# Nanobody variants against Immunity protein 8

Target, Immunity protein 8 from Aggregatibacter: MKGKLKLIMDSNGEIDLENYSPKSDFFCMNILLGIGLNDDNKIDYFELRICSIKWIELNEEYPIILRNTLIVKKYNYKELLKTLENYICKCEGSSWEDISLKLSRYFSWEFENYLEI

Starting nanobody (numbered sequentially, not by an antibody scheme): EVQLVESGGGLVQPGGSLRLSCAASGFTFSSYVHSWVRQAPGKGLEWIGRILPNGLYNYNPSLKSLVTISRDNSKNTLYLQMNSLRAEDTATYYCARASNKGVPKFGDRHEDLAYWGQGTTVTVSS

The two are predicted to dock like this:
């Protein structure tokens, strides 16, 4: 079994990701990913921060360990989608639990804090 | 007028199964995110799961083995199938609709559920 990206959107619902055209290469945004298995409408939600190099350079305090962050030079929806789809489909396992552990290495799972500690 | 009416609650023995229904009217049913939520006696609200306009769905991971959410757009009806019920599943079960079309909310945003039914009570008891 392997992961399939089924939904990608701005976490706040304010930006149409496909038609988004930022004024500059200075941006950082949270996106929501709906990920499941082929031929199944069941998904889990994951979140990922997409940041430009320029935004990181000016807004983060160094040294930094980045979590749940995809760094890009320029905003390009087609490249973003391809990069995410390529990684997600390589997340393979014998169960959804196995796949979701791999996904959680780079994406923040919606319910990761439900189990407290 | 937006209306959601739950039905199918009642008394069931431990290990039993039950299917709840939620009849919707007064809006375009297929265009909204719908959720099931429950409240055990003396407890807070517990979100069960949601179904999106495009048919994608997800569940509270603590309940995913218990529940199946489905809908029939031709009947404007949302369903909750529950299996292997335990006494701790005794609660009032609510059907709810999101305030906005088509936009799911990450975990902590279930309060965006603007329209609620009156609830149907499920009692799991010997």
């Amino acid at each position: 079994m392997k992961g399939k990206l089924k939904l990608i959107m701005d976490s706040n619902g304010e930006i149409d990701l496909e038609n988004y055209s930022p004024k500059s290469d200075f941006f950082c945004m949270n996106i929501l990913l709906g990920i499941g298995l082929n031929d199944d409408n069941k998904i889990d939600y994951f979140e990922l921060r997409i940041c430009s190099i320029k935004w990181i350079e000016l807004n983060e305090e160094y040294p930094i360990i980045l979590r749940n962050t995809l760094i890009v030079k320029k905003y390009n929806y087609k490249e973003l989608l391809k990069t995410l789809e390529n990684y997600i489909c390589k997340c393979e396992g014998s169960s959804w639990e196995d796949i979701s552990l791999k996904l959680s290495r780079y994406f923040s799972w919606e319910f990761e804090n439900y189990l407290e500690i | 007028e937006v209306q959601l009416v739950e039905s199918g609650g009642g008394l069931v023995q431990p290990g039993g199964s039950l299917r709840l229904s939620c009849a919707a009217s007064g809006f375009t049913f297929s265009s909204y995110v719908h959720s099931w939520v429950r409240q055990a006696p003396g407890k807070g609200l517990e979100w069960i799961g949601r179904i999106l306009p495009n048919g994608l769905y997800n569940y509270n991971p603590s309940l995913k083995s218990l529940v199946t959410i489905s809908r029939d757009n031709s009947k404007n009806t949302l369903y909750l199938q529950m299996n292997s019920l335990r006494a701790e599943d005794t609660a009032t079960y609510y059907c709810a609709r999101a305030s906005n079309k088509g936009v799911p909310k990450f975990g902590d945003r279930h309060e965006d559920l603007a329209y609620w039914g009156q609830g149907t009570t499920v009692t799991v008891s010997s």

All structures and outcomes below were computed, and none was measured experimentally.

1. Tyr57→Glu/Phe106→Arg/His110→Ile versus the starting design: the candidate was predicted to bind far tighter and became the current lead. In CDR2, Glu57 kept the backbone hydrogen bonds to target Asn41 and Ile43 but lost tyrosine's bond to Asp40. In CDR3, Arg106 gave up phenylalanine's packing against target Leu32, Tyr45 and Phe46, forming salt bridges with Glu47 and Glu112 and hydrogen bonds to Ser108 and the Trp109 backbone. Binder residue 110 had no steady contact before or after. No single replacement could be credited.

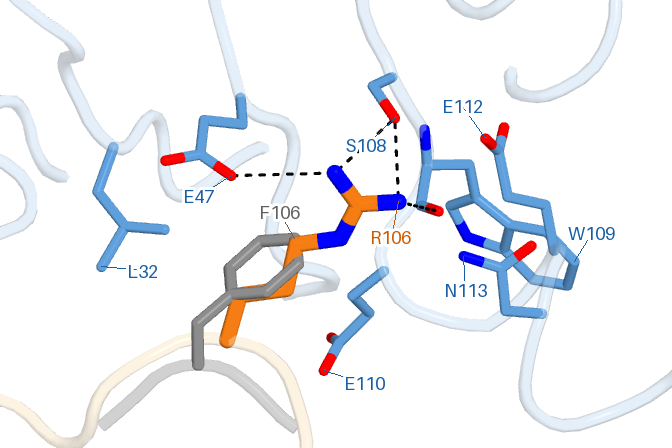
Phe106→Arg, with the old side chain in gray, the new one in orange, and target residues including Leu32, Glu47 and Glu112 in blue. These views use one predicted model apiece and draw its polar contacts as dashes; the discussion ignores those that don't recur across predictions.

2. Gly55→Thr/Leu56→His/Tyr59→Trp had a strongly negative predicted binding outlook relative to the current lead. In the lead's CDR2, Gly55 grazed target Asn41, Leu56 lay against target Lys6, Asn41 and Ile43, and Tyr59 rested on target Lys42. The candidate could not be placed reliably on the target, so its contacts were unknown.

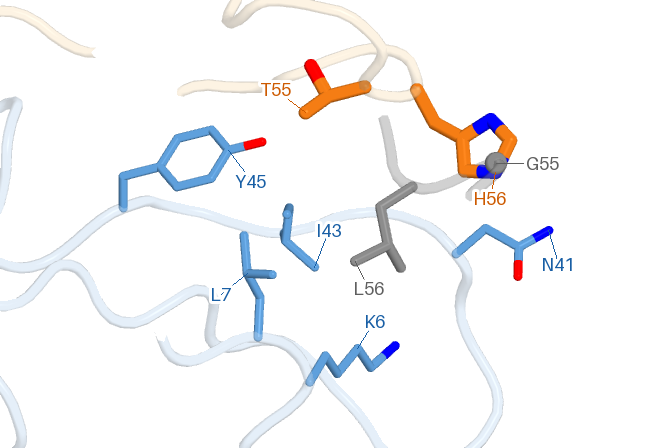
Leu56→His and Gly55→Thr, with target Lys6, Asn41 and Ile43.

3. According to the prediction, Leu56→Ala made the binder worse than the current lead at holding the target. Alanine still touched target Ile43 but no longer reached Lys6 or Asn41, and binder Asn58 lost its packing against target Tyr45. A methyl group was probably too small to fill the space leucine had occupied.

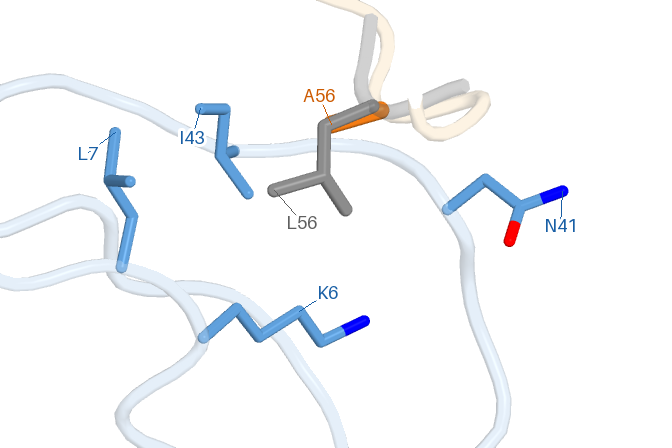
Leu56→Ala, with target Lys6, Leu7, Asn41 and Ile43.

4. In the modelled complex, Leu56→Trp/Arg109→Asn was a strongly affinity-reducing change from the current lead. Trp56 met the same target residues as leucine. In CDR3, Arg109 had formed a salt bridge with target Glu110 and leaned on Phe111, whereas the shorter, neutral Asn109 made no lasting contact. That loss was a plausible cause, although a cost from the bulky tryptophan could not be excluded.

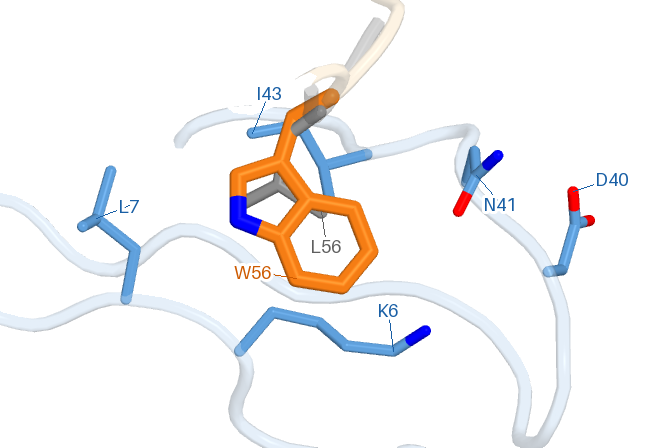
Leu56→Trp, with target Lys6, Asp40, Asn41 and Ile43.

5. What Tyr59→Phe produced was essentially unaltered predicted binding, and the current lead stayed. Either ring packed against target Lys42, suggesting that the hydroxyl mattered little. Binder Asn58 lost its contact with target Tyr45 at no evident cost.

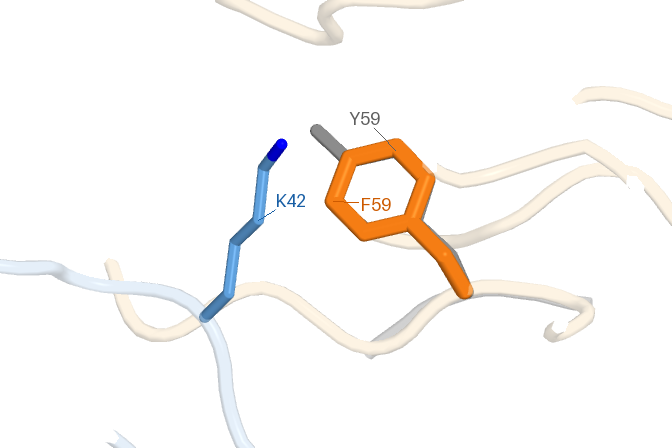
Tyr59→Phe, with target Lys42.

6. Lys105→Arg made computed binding much the same as the current lead's and was not kept. Both side chains at this CDR3 position only brushed target Ser11 and Asn12, so exchanging one positive charge for another at the edge of the interface changed little.

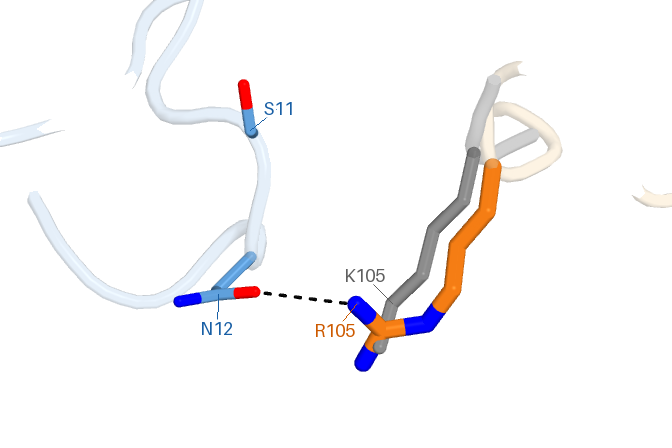
Lys105→Arg, with target Ser11 and Asn12.

7. Leu56→Asn versus the current lead: the candidate was predicted to bind far more weakly. Leucine's packing against target Lys6, Asn41 and Ile43 gave way to a complex with no dependable arrangement. Asparagine is close to leucine in size but polar, which suggested that this site needed nonpolar surface as well as volume.

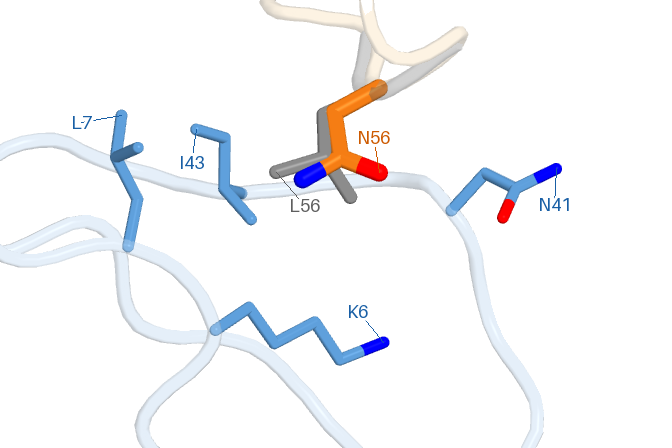
Leu56→Asn laid onto the earlier design's pose, with target Lys6, Asn41 and Ile43.

8. Arg106→Phe had a positive predicted binding outlook, and the candidate replaced the current lead. The salt bridges to target Glu47 and Glu112 went, and the restored ring settled among target Leu32, Tyr45, Phe46, Glu47, Ser108, Trp109 and Glu110. Binder Arg109 gained packing against target Tyr114 while losing its salt bridge to target Glu110. Despite the nearby acids, this partly aromatic pocket apparently suited a hydrophobic ring better than a charge. The gain in candidate 1 therefore probably came from Glu57, Ile110 or both, and these were carried forward.

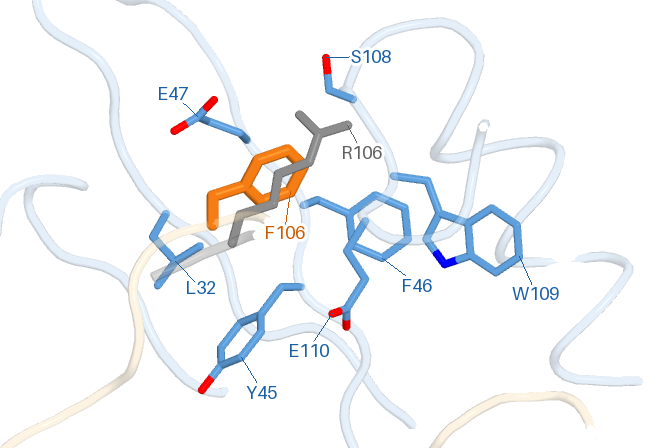
Arg106→Phe, with target Leu32, Tyr45, Phe46, Glu47 and Trp109.

9. According to the prediction, Glu57→Trp left the binder worse at holding the target than the current lead. Tryptophan preserved the backbone pairing with target Asn41 and Ile43 and the packing against Asn41 and Lys42. Nearby, binder Asn58 lost its hydrogen bond to the target Ile43 backbone, binder Asn60 its bond to target Tyr114, and binder Lys64 its contact with target Lys42. The large ring may have shifted this stretch, and glutamate's charge may have better suited the neighbouring lysine.

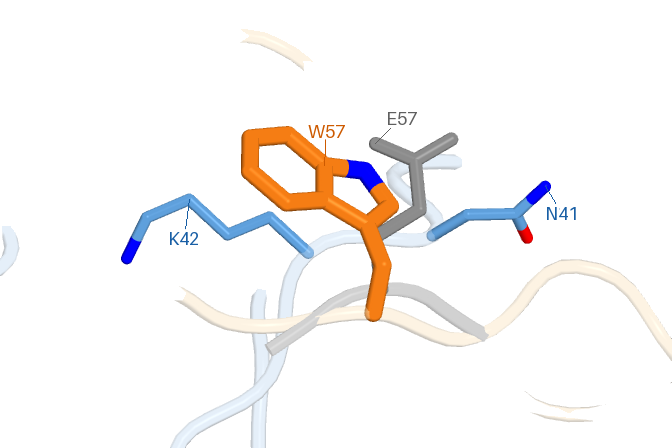
Glu57→Trp, with target Asn41 and Lys42.

10. For the modelled complex, Asn58→Arg/Lys105→Arg was a sharply affinity-reducing change from the current lead. Asn58 had hydrogen-bonded to target Glu110 and the Ile43 backbone. Arg58 formed a salt bridge with that glutamate but lost the backbone bond. Arg105 paired with target Glu47, where the lysine had made no steady contact. Meanwhile binder Phe106 lost contact with target Phe46 and Glu47, and binder Arg109 lost its bond to the target Glu110 backbone. Since Lys105→Arg alone had been neutral in an earlier lead, crowding by Arg58 was the likelier cause.

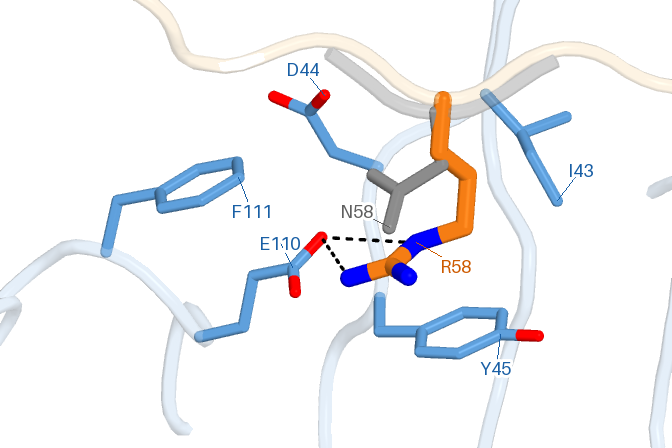
Asn58→Arg, with target Ile43, Tyr45 and Glu110.

11. What Leu56→Thr/Tyr59→Trp/Glu111→Phe produced was far weaker predicted binding than the current lead's. No trustworthy pose emerged. Binder Glu111 in CDR3 had made no steady contact, while Leu56 and Tyr59 had both packed along the target's Asn41 to Ile43 segment. A small polar residue at 56 was a reasonable suspect, but the replacements could not be separated.

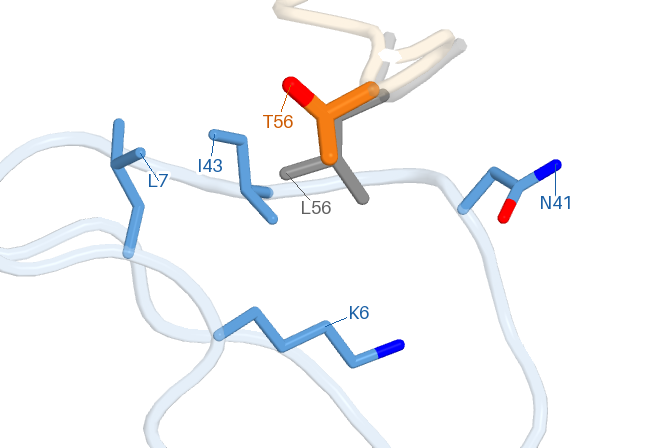
Leu56→Thr, with target Lys6, Asn41 and Ile43.

12. Leu56→Gln made computed binding much weaker than the current lead's. As with asparagine, the binder's placement became uncertain. A longer amide apparently could not substitute for leucine against target Ile43 and the hydrocarbon stem of Lys6.

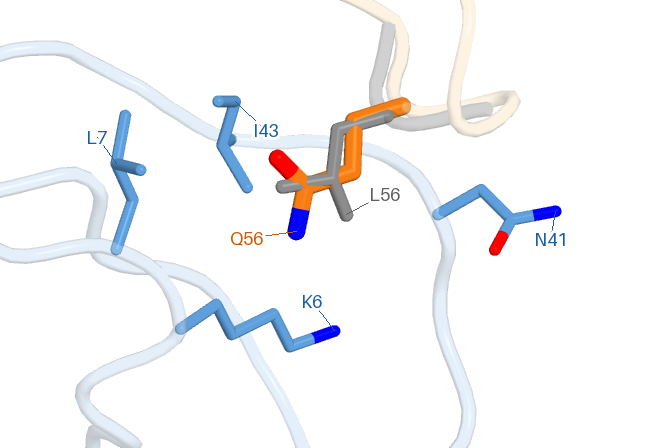
Leu56→Gln, with target Lys6, Leu7, Asn41 and Ile43.

13. Leu56→Gly versus the current lead: the candidate was expected to bind far more weakly. Glycine lost target Lys6 and only skimmed Asn41 and Ile43, and a new contact between binder Leu52 and target Tyr45 did not compensate. This fitted a need for nonpolar bulk, though added backbone flexibility may also have contributed.

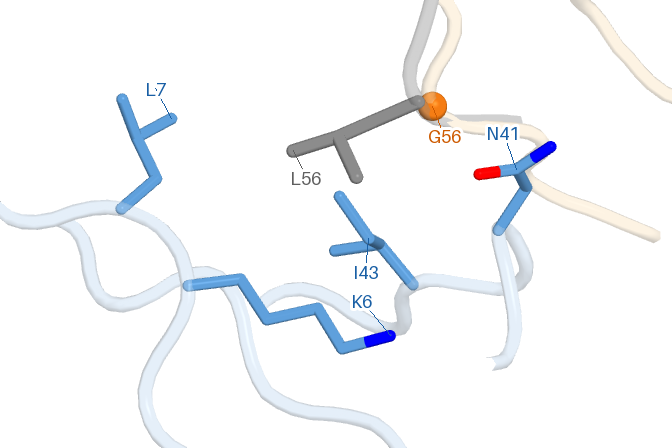
Leu56→Gly, with target Lys6, Asn41 and Ile43.

14. Lys105→Arg/Gly107→Ser/Arg109→Gly had a negative predicted binding outlook against the current lead. Arg105 and Ser107 gained only glancing contacts with target Asn12 and Glu110, respectively. Gly109 lost arginine's hydrogen bond to the target Glu110 backbone and its packing against Phe111 and Tyr114. Like candidate 4, this pointed to a role for binder Arg109, without isolating it.

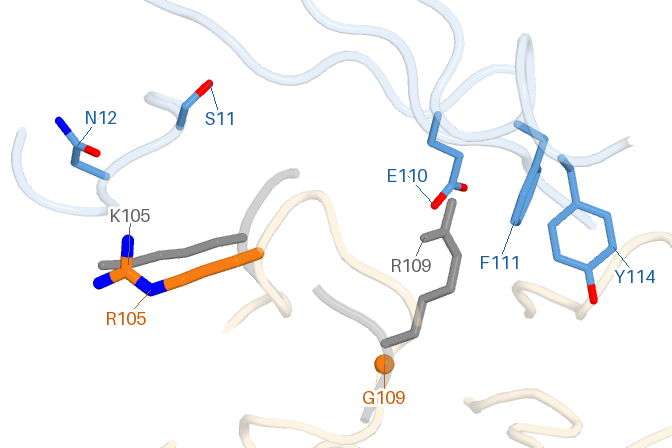
Arg109→Gly and Lys105→Arg, with target Asn12, Glu110, Phe111 and Tyr114.

15. According to the prediction, His34→Met/Gly55→Leu made the binder better at holding the target, and the candidate became the current lead. Residue 34 in CDR1 had no steady target contact in either form, and Leu55, like glycine, only grazed target Asn41. Binder Lys64 lost its salt bridge with target Asp44. The contacts did not explain the gain.

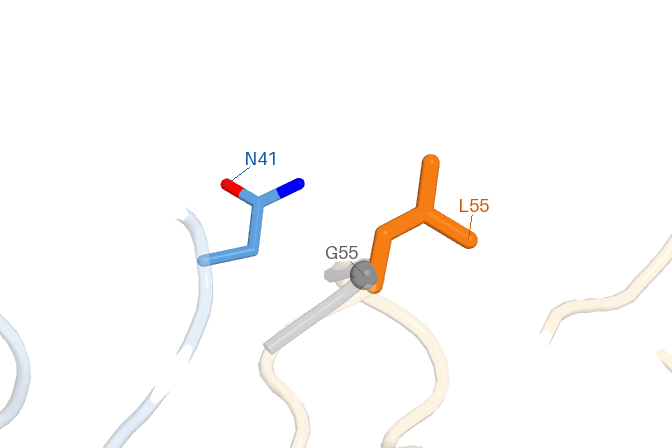
Gly55→Leu, with target Asn41.

16. In the modelled complex, Leu56→Ala/Val103→Pro/Pro104→Ser reduced affinity greatly relative to the current lead. Ala56 again retained only target Ile43. In CDR3, Pro103 kept valine's contacts with target Met9 and Leu32 and added Tyr45, but Ser104 merely brushed the target Tyr45 ring on which proline had rested. Regained salt bridges from binder Lys64 and Arg109 did not offset the losses. The drop exceeded that for Leu56→Ala alone in an earlier lead, hinting that the CDR3 replacements added a cost.

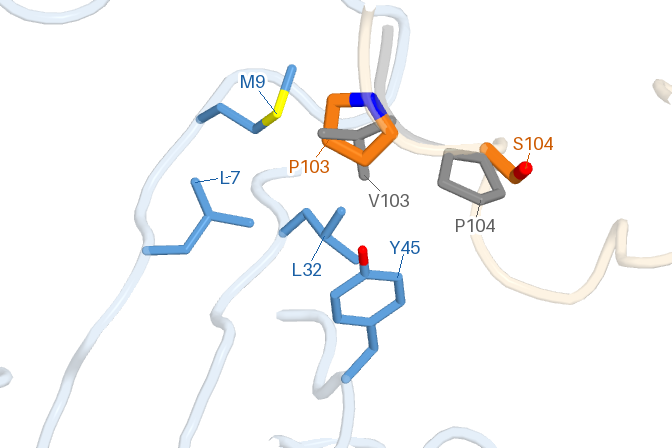
Val103→Pro and Pro104→Ser, with target Met9, Leu32 and Tyr45.

The best design overall was candidate 15, which differed from the start by His34→Met/Gly55→Leu/Tyr57→Glu/His110→Ile. It was predicted to bind far better than the start, with a confidently modelled interface.

Final sequence: EVQLVESGGGLVQPGGSLRLSCAASGFTFSSYVMSWVRQAPGKGLEWIGRILPNLLENYNPSLKSLVTISRDNSKNTLYLQMNSLRAEDTATYYCARASNKGVPKFGDRIEDLAYWGQGTTVTVSS

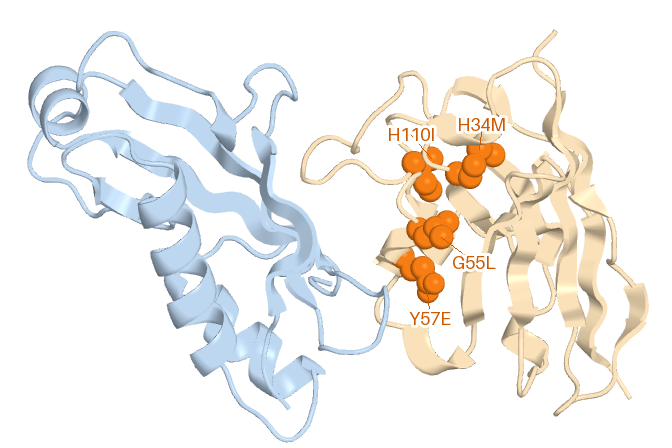
The whole final complex, with the target in pale blue, the binder in pale orange and the side chains that differ from the start as orange spheres.

For this target, the predictions favored hydrophobic anchors at binder positions 56 and 106. Leucine at 56 covered target Lys6, Asn41 and Ile43, and every candidate that replaced it fared worse. Phenylalanine at 106 filled the pocket around target Leu32, Tyr45, Phe46 and Trp109, and outperformed a salt-bridging arginine.

Around these anchors, the favored binder paired its backbone at 57 with target Asn41 and Ile43, with glutamate preferred to tryptophan, and placed tyrosine or phenylalanine at 59 against target Lys42. On evidence from combined replacements only, it also kept a compact, hydrogen-bonding Asn58, nonpolar Val103 and Pro104 over target Met9, Leu32 and Tyr45, and a long Arg109 against target Phe111 and Tyr114. Binder Met34, Leu55 and Ile110 accompanied gains with little or no target contact, and their individual roles remained unresolved.

The predictions argued against small or polar residues at 56, tryptophan at 57 and, less certainly, arginine at 58 or a shortened side chain at 109. They also disfavored giving up close nonpolar packing or backbone hydrogen bonds in exchange for new salt bridges.